Engineer: The target is a bacterial PqqD family protein: MKIKTMEIYKDNKPISRSIDLYLESDKLILLSYDSCKGFSEERIITVEDIDSLKKAMNVESDDDLFNKIKADYSKADAVDQFVNFLTDHEVQYIYHRFTN

The starting design is a 94-residue minibinder: GAFGKTRHKYTEGDSSFEFSVGREVDDDDDDDIEDLLEKAEDEEDLRYFLQKERLKNADPEDAEKLKKRFRKRRRFLDKFIRFLRRLRRRRRRR

How does it sit?

Analyst: Every structure and effect on binding here comes from computational prediction, not laboratory measurement. The binder's second strand pairs with the target's strand from Tyr93 to Thr99. Its first helix covers target Tyr22, Ile29 and Ile94, and its second reaches target Tyr33, Glu42 and Phe98.

Engineer: Binder Ser16 makes a backbone hydrogen bond with target Thr99, and binder Glu43 rests on target Ile94. Is S16T/E43Q neutral for binding?

Analyst: No, it's predicted to be beneficial, and becomes the working design. Both contacts persist, and Gln43 adds a hydrogen bond to target Thr46. An uncharged amide may suit this partly nonpolar spot, though neither substitution is tested alone.

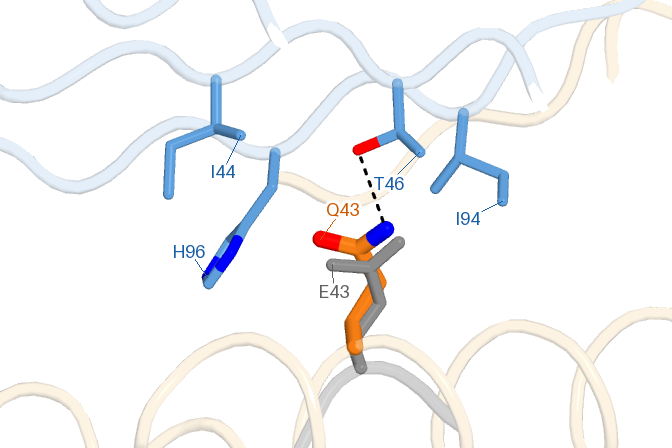
E43Q near target Thr46, Ile94 and His96, with the old side chain gray, the new orange and target residues blue. In every panel, a dashed line is a polar contact in that particular model; a bond that most other predictions lack is treated as absent in the text.

Engineer: Binder Phe17 touches target His96, binder Phe19 touches target Ile94, and binder Arg73 forms a salt bridge with target Glu42. Will F17Y/F19Y/R73L strengthen engagement?

Analyst: No, predicted binding is far weaker. Tyr17 hydrogen-bonds to target His96 and Tyr19 keeps Ile94, but Leu73 loses the salt bridge, and the binder's strand loses packing against target Tyr95. Burying hydroxyls may be costly.

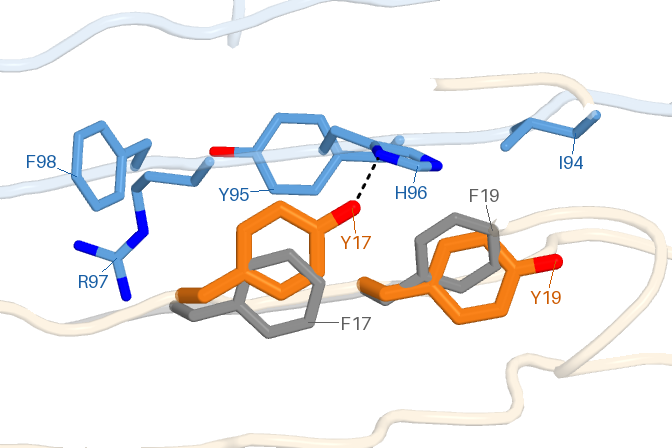
F17Y/F19Y beside target Ile94 through Phe98.

Engineer: Binder Lys5 grazes target Tyr93, while binder Phe19 and Gln43 share target Ile94. Could K5P/F19A/Q43E cost some grip?

Analyst: Yes, the modelled grip loosens. Pro5 still grazes Tyr93, but Ala19 and Glu43 touch target His96 instead of Ile94, and the bond to target Thr46 disappears. Uncovering Ile94 may contribute, as may proline's poor fit in strands.

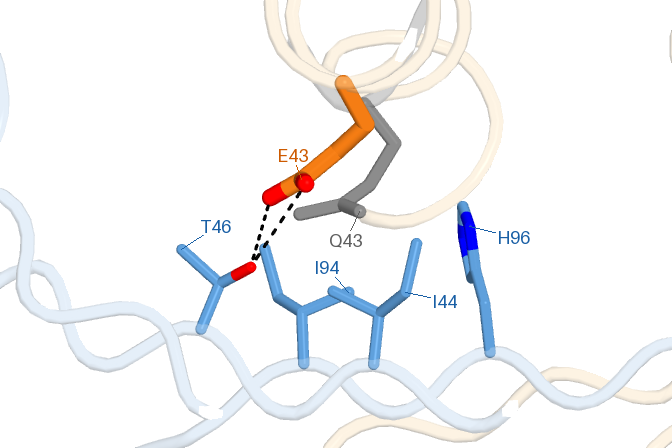
Q43E among target Ile44, Thr46, Ile94 and His96.

Engineer: Binder Phe76 lies against target Phe98. After F76W, how well does it bind?

Analyst: Probably about as well as before, so Phe76 stays. Tryptophan meets the same partner, and its larger ring apparently adds little.

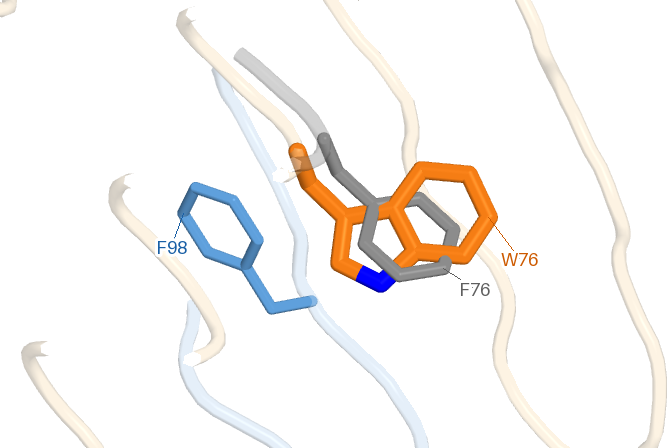
F76W beside target Phe98.

Engineer: Binder Phe17 meets target His96, and binder Phe49 nestles among target Ile3, Tyr22, Glu24 and Ile29. Is F17Y/F49Y neutral?

Analyst: No, it's predicted to be detrimental. Tyr17 hydrogen-bonds to His96, but Tyr49 only brushes Glu24. That largely nonpolar patch may disfavor a hydroxyl, although either substitution could be responsible.

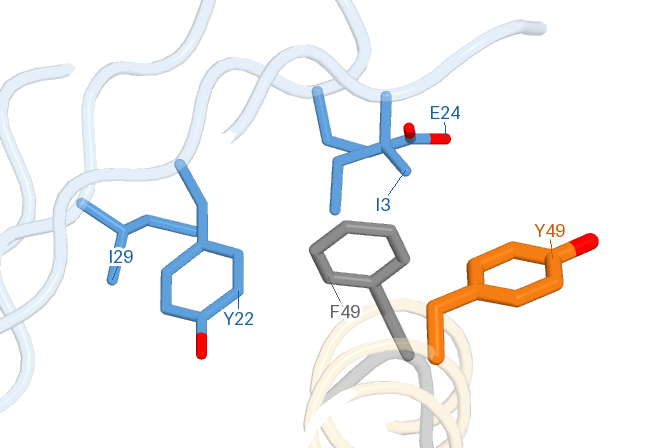
F49Y with target Ile3, Tyr22, Glu24 and Ile29.

Engineer: Binder Ser15, Arg73 and Phe76 surround target Phe98, with Arg73 also bridging to target Glu42. Will S15D/R73M/F76M let the binder engage more strongly?

Analyst: No, about as strongly in the prediction, and it isn't kept. Asp15 and Met73 contact Phe98, while Met76 hardly does. Binder Arg47 picks up a salt bridge to Glu42, perhaps offsetting the lost one.

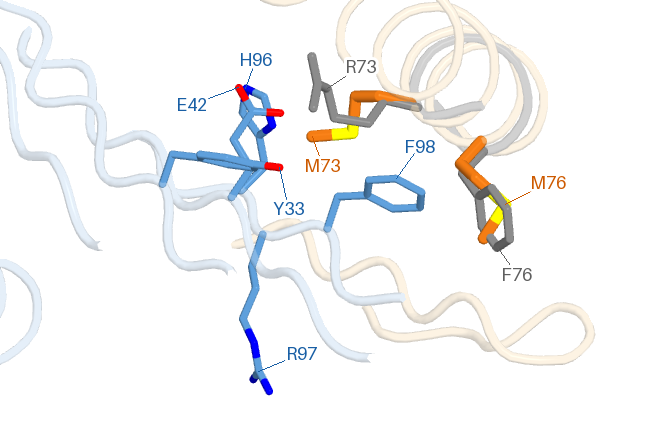
R73M/F76M near target Glu42, His96 and Phe98.

Engineer: Binder Phe49 occupies the patch around target Tyr22, while binder Arg54 pairs with target Asp20 and covers target Leu31 and Tyr33. Could F49L/R54F loosen the grip?

Analyst: Yes, the predicted grip loosens greatly. Leu49 leaves its patch for target Met1, and Phe54 retains only Leu31. Lost aromatic packing and the lost salt bridge may both matter.

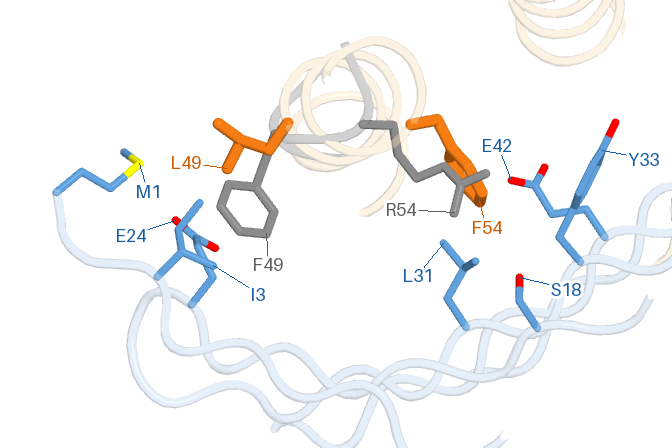
F49L/R54F with target Met1, Ile3, Glu24, Leu31 and Tyr33.

Engineer: Binder Lys5 only skims target Tyr93. How is binding after K5S?

Analyst: Probably much the same, so Lys5 remains. Serine skims that residue too, suggesting this side chain contributes little.

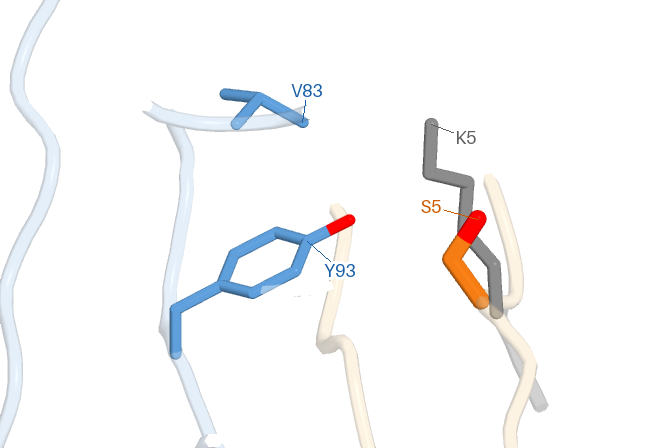
K5S near target Val83 and Tyr93.

Engineer: Binder Lys9 sits near the like-charged target Arg97. Binder Phe19 covers target Ile94, and binder Arg54 pairs with target Asp20. Is K9M/F19Y/R54M neutral?

Analyst: No, it's computed to be strongly detrimental. Met9 removes the repulsion and Tyr19 touches target Ile94 and His96, but Met54 loses target Asp20 and Tyr33. Binder Gln43 also leaves Ile94. These losses plausibly outweigh any electrostatic relief.

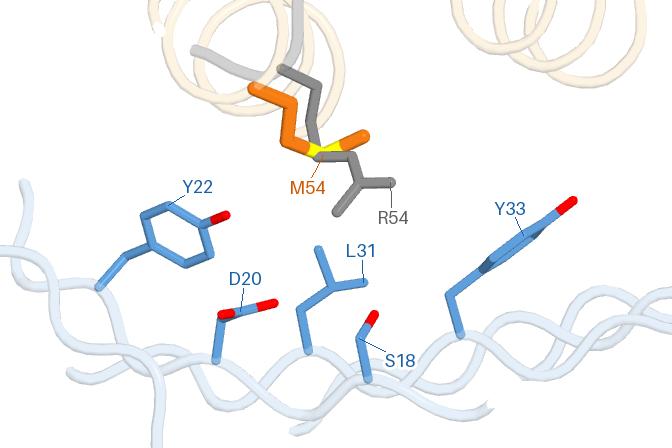
R54M near target Asp20, Leu31 and Tyr33.

Engineer: Binder Arg23 touches target Gln92, binder Arg73 pairs with target Glu42, and binder Leu77 grazes target His96. Will R23A/R73Q/L77E strengthen engagement?

Analyst: No, expected binding is similar, and the candidate is set aside. Ala23 touches target Glu90, and Glu77 finds no steady partner. Gln73 hydrogen-bonds to Glu42, possibly compensating for the salt bridge.

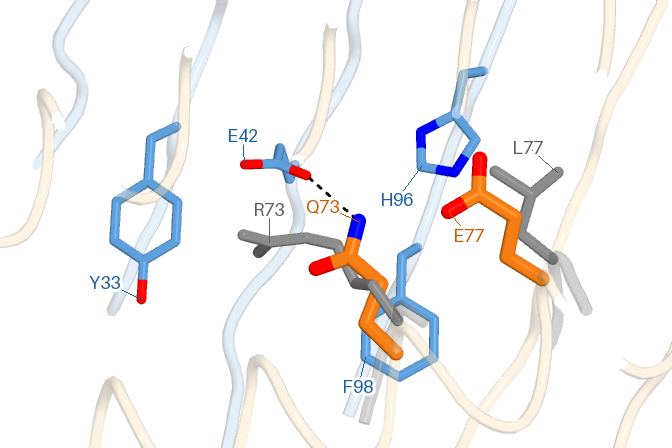
R73Q/L77E with target Tyr33, Glu42, His96 and Phe98.

Engineer: Binder Phe19 and Lys39 both contact target Ile94, and Lys39 pairs with target Glu48. Could F19N/K39R cost some grip?

Analyst: Yes, the modelled grip loosens sharply. Asn19 hydrogen-bonds to target His96 but abandons Ile94, while Arg39 keeps Ile94 without the salt bridge. A polar bond seems a poor trade for those contacts.

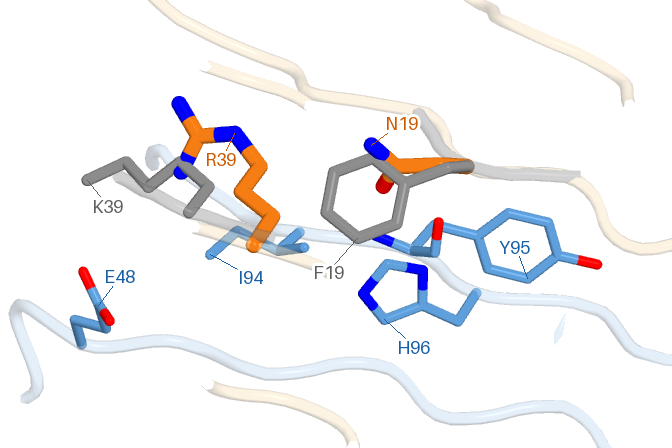
F19N/K39R near target Glu48, Ile94 and His96.

Engineer: Binder Gly22 makes a backbone hydrogen bond with target Tyr93. After G22A, how well does it bind?

Analyst: Probably better than before, and this becomes the working design. Ala22 keeps the bond and adds packing against Tyr93. Alanine also restricts the backbone more than glycine does, which may steady the paired strand.

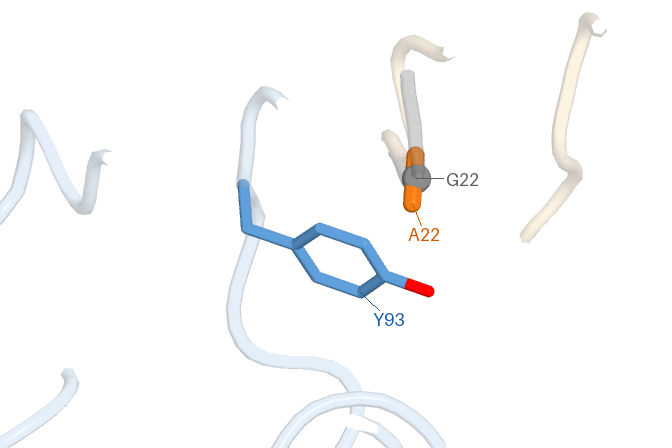
G22A beside target Tyr93.

Engineer: Binder Phe19 now touches target Ile94 and His96. Is F19A alone neutral?

Analyst: No, it's predicted to be detrimental. Ala19 reaches only His96, and binder Gln43 also loses Ile94. A methyl group seems too small to cover that hydrophobic side chain in this design.

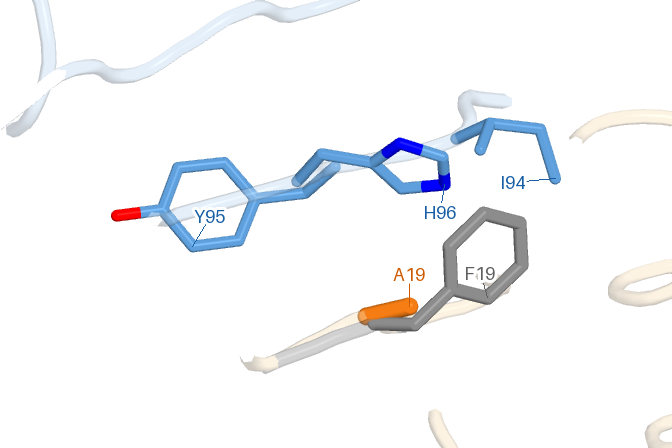
F19A beside target Ile94, Tyr95 and His96.

Engineer: Binder Glu53 rests on target Tyr22, while binder Asn57 has no consistent partner. Will E53F/N57R let it engage more strongly?

Analyst: No, less strongly, by prediction. Phe53 moves to target Ile3, Arg57 merely brushes target Thr5 and Tyr22, and binder Phe49 loses Tyr22. The added bulk may disturb existing packing.

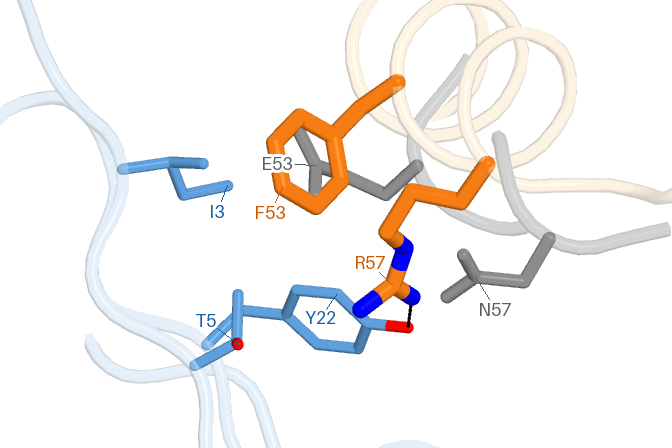
E53F/N57R near target Ile3, Thr5 and Tyr22.

Engineer: Binder Phe19 and Gln43 cover target Ile94 and His96, with Gln43 hydrogen-bonding to target Thr46 and His96. Could F19Y/Q43R weaken the grip?

Analyst: Yes, the predicted loss is large. Tyr19 keeps both partners, but Arg43 loses the hydrogen bonds and approaches target Lys27, another positive charge. Repulsion may contribute, though every candidate so far with F19Y fares far worse.

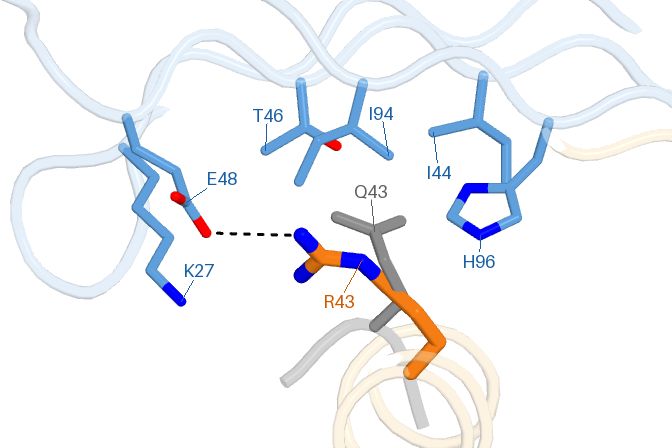
Q43R near target Lys27, Thr46, Ile94 and His96.

Engineer: Binder Phe17 currently leans on target Phe98. How is binding after F17M?

Analyst: Probably weaker than before. Met17 touches target His96 as well as Phe98, so its own contacts don't explain the decline. Binder Gln43 loses target Thr46 and Ile94, suggesting the ring helps organize the surrounding interface.

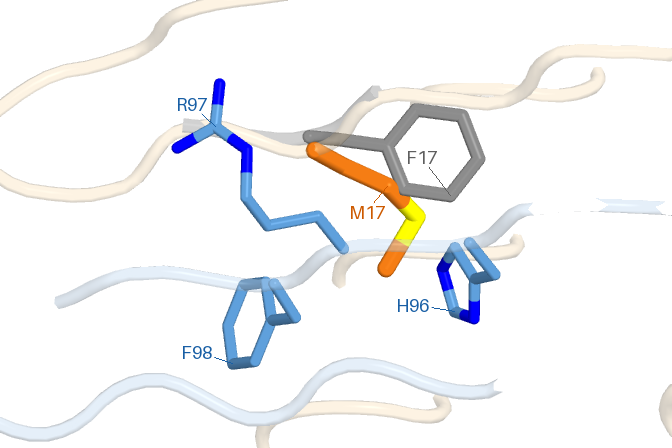
F17M beside target His96, Arg97 and Phe98.

Engineer: Binder Arg47 and Arg73 both form salt bridges with target Glu42, and binder Leu77 lacks a steady contact. Is R47N/R73Q/L77E neutral?

Analyst: No, it's predicted to be beneficial, and becomes the working design. Asn47 just grazes target Ile44 and His96. Gln73 hydrogen-bonds to Glu42 and lies against target His96 and Phe98, while Glu77 hydrogen-bonds to His96. Less crowding of positive charge may help. R73Q/L77E gives no predicted gain in the earlier candidate, but other differences prevent crediting R47N alone.

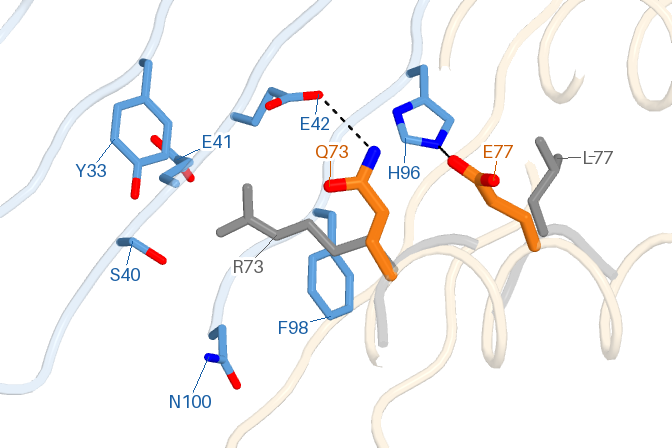
R73Q/L77E near target Ser40, Glu42, His96, Phe98 and Asn100.

Engineer: Binder Phe19 covers target Ile94, binder Val25 has no stable contact, and binder Asp42 sits near the like-charged target Glu48. Will F19A/V25T/D42R strengthen engagement?

Analyst: No, predicted strength is about the same, so the working design stands. Ala19 trades Ile94 for target His96, and Thr25 stays unengaged. Arg42 takes over binder Lys39's salt bridge to Glu48, though it lies near target Lys27. The charge reversal might offset the missing ring.

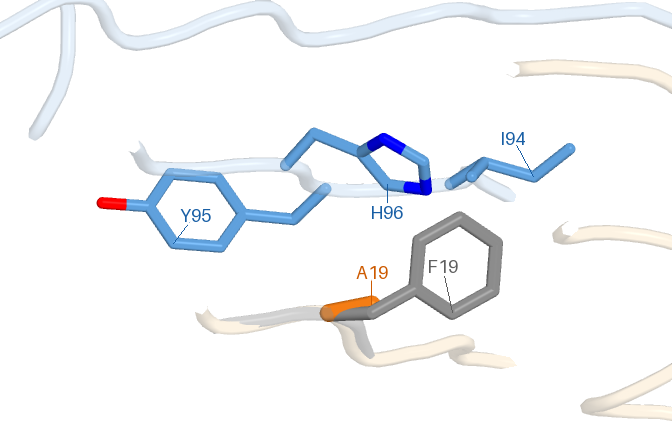
F19A with target Ile94, Tyr95 and His96.

Engineer: Which design comes out best overall?

Analyst: The one carrying S16T/G22A/E43Q/R47N/R73Q/L77E, predicted to bind far better than the start, with a confidently modelled interface: GAFGKTRHKYTEGDSTFEFSVAREVDDDDDDDIEDLLEKAEDQEDLNYFLQKERLKNADPEDAEKLKKRFRKQRRFEDKFIRFLRRLRRRRRRR

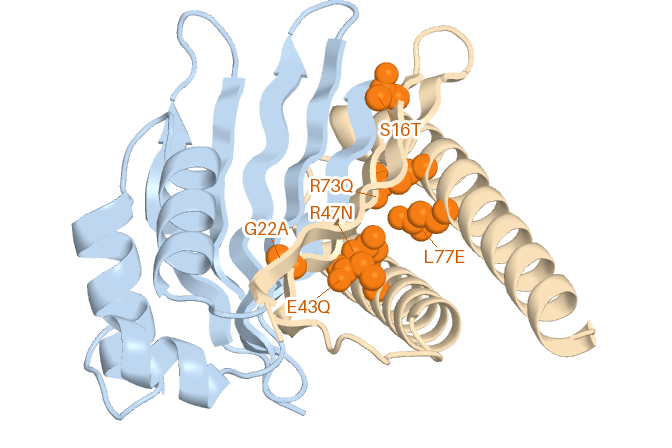
The final complex, with the target pale blue, the binder pale orange and side chains that differ from the start as orange spheres.

Engineer: What does this target want from a binder?

Analyst: The predictions favor a strand whose positions 16, 18, 20 and 22 pair with the backbone of target Thr99, Arg97, Tyr95 and Tyr93, with alanine over glycine at 22. They favor phenylalanine at binder 17 and 19, against target His96 and Ile94. Combined substitutions also suggest keeping binder Phe49 by target Ile3 and Glu24, and the long, charged binder Arg54 by target Leu31.

Around that core, they favor hydrogen-bonding side chains: binder Gln43, Gln73 and Glu77, facing target Thr46, Glu42 and His96 respectively, along with asparagine at binder 47. The support for these comes from grouped substitutions. Binder positions 5 and 76 tolerate the alternatives tried.

They disfavor methionine at binder 17 and alanine at 19, although accompanying changes may compensate for the latter. Less certainly, since none appears alone, they disfavor tyrosine at binder 17, 19 or 49, asparagine at 19, leucine at 49, arginine at 43 and hydrophobic replacements at 53 or 54.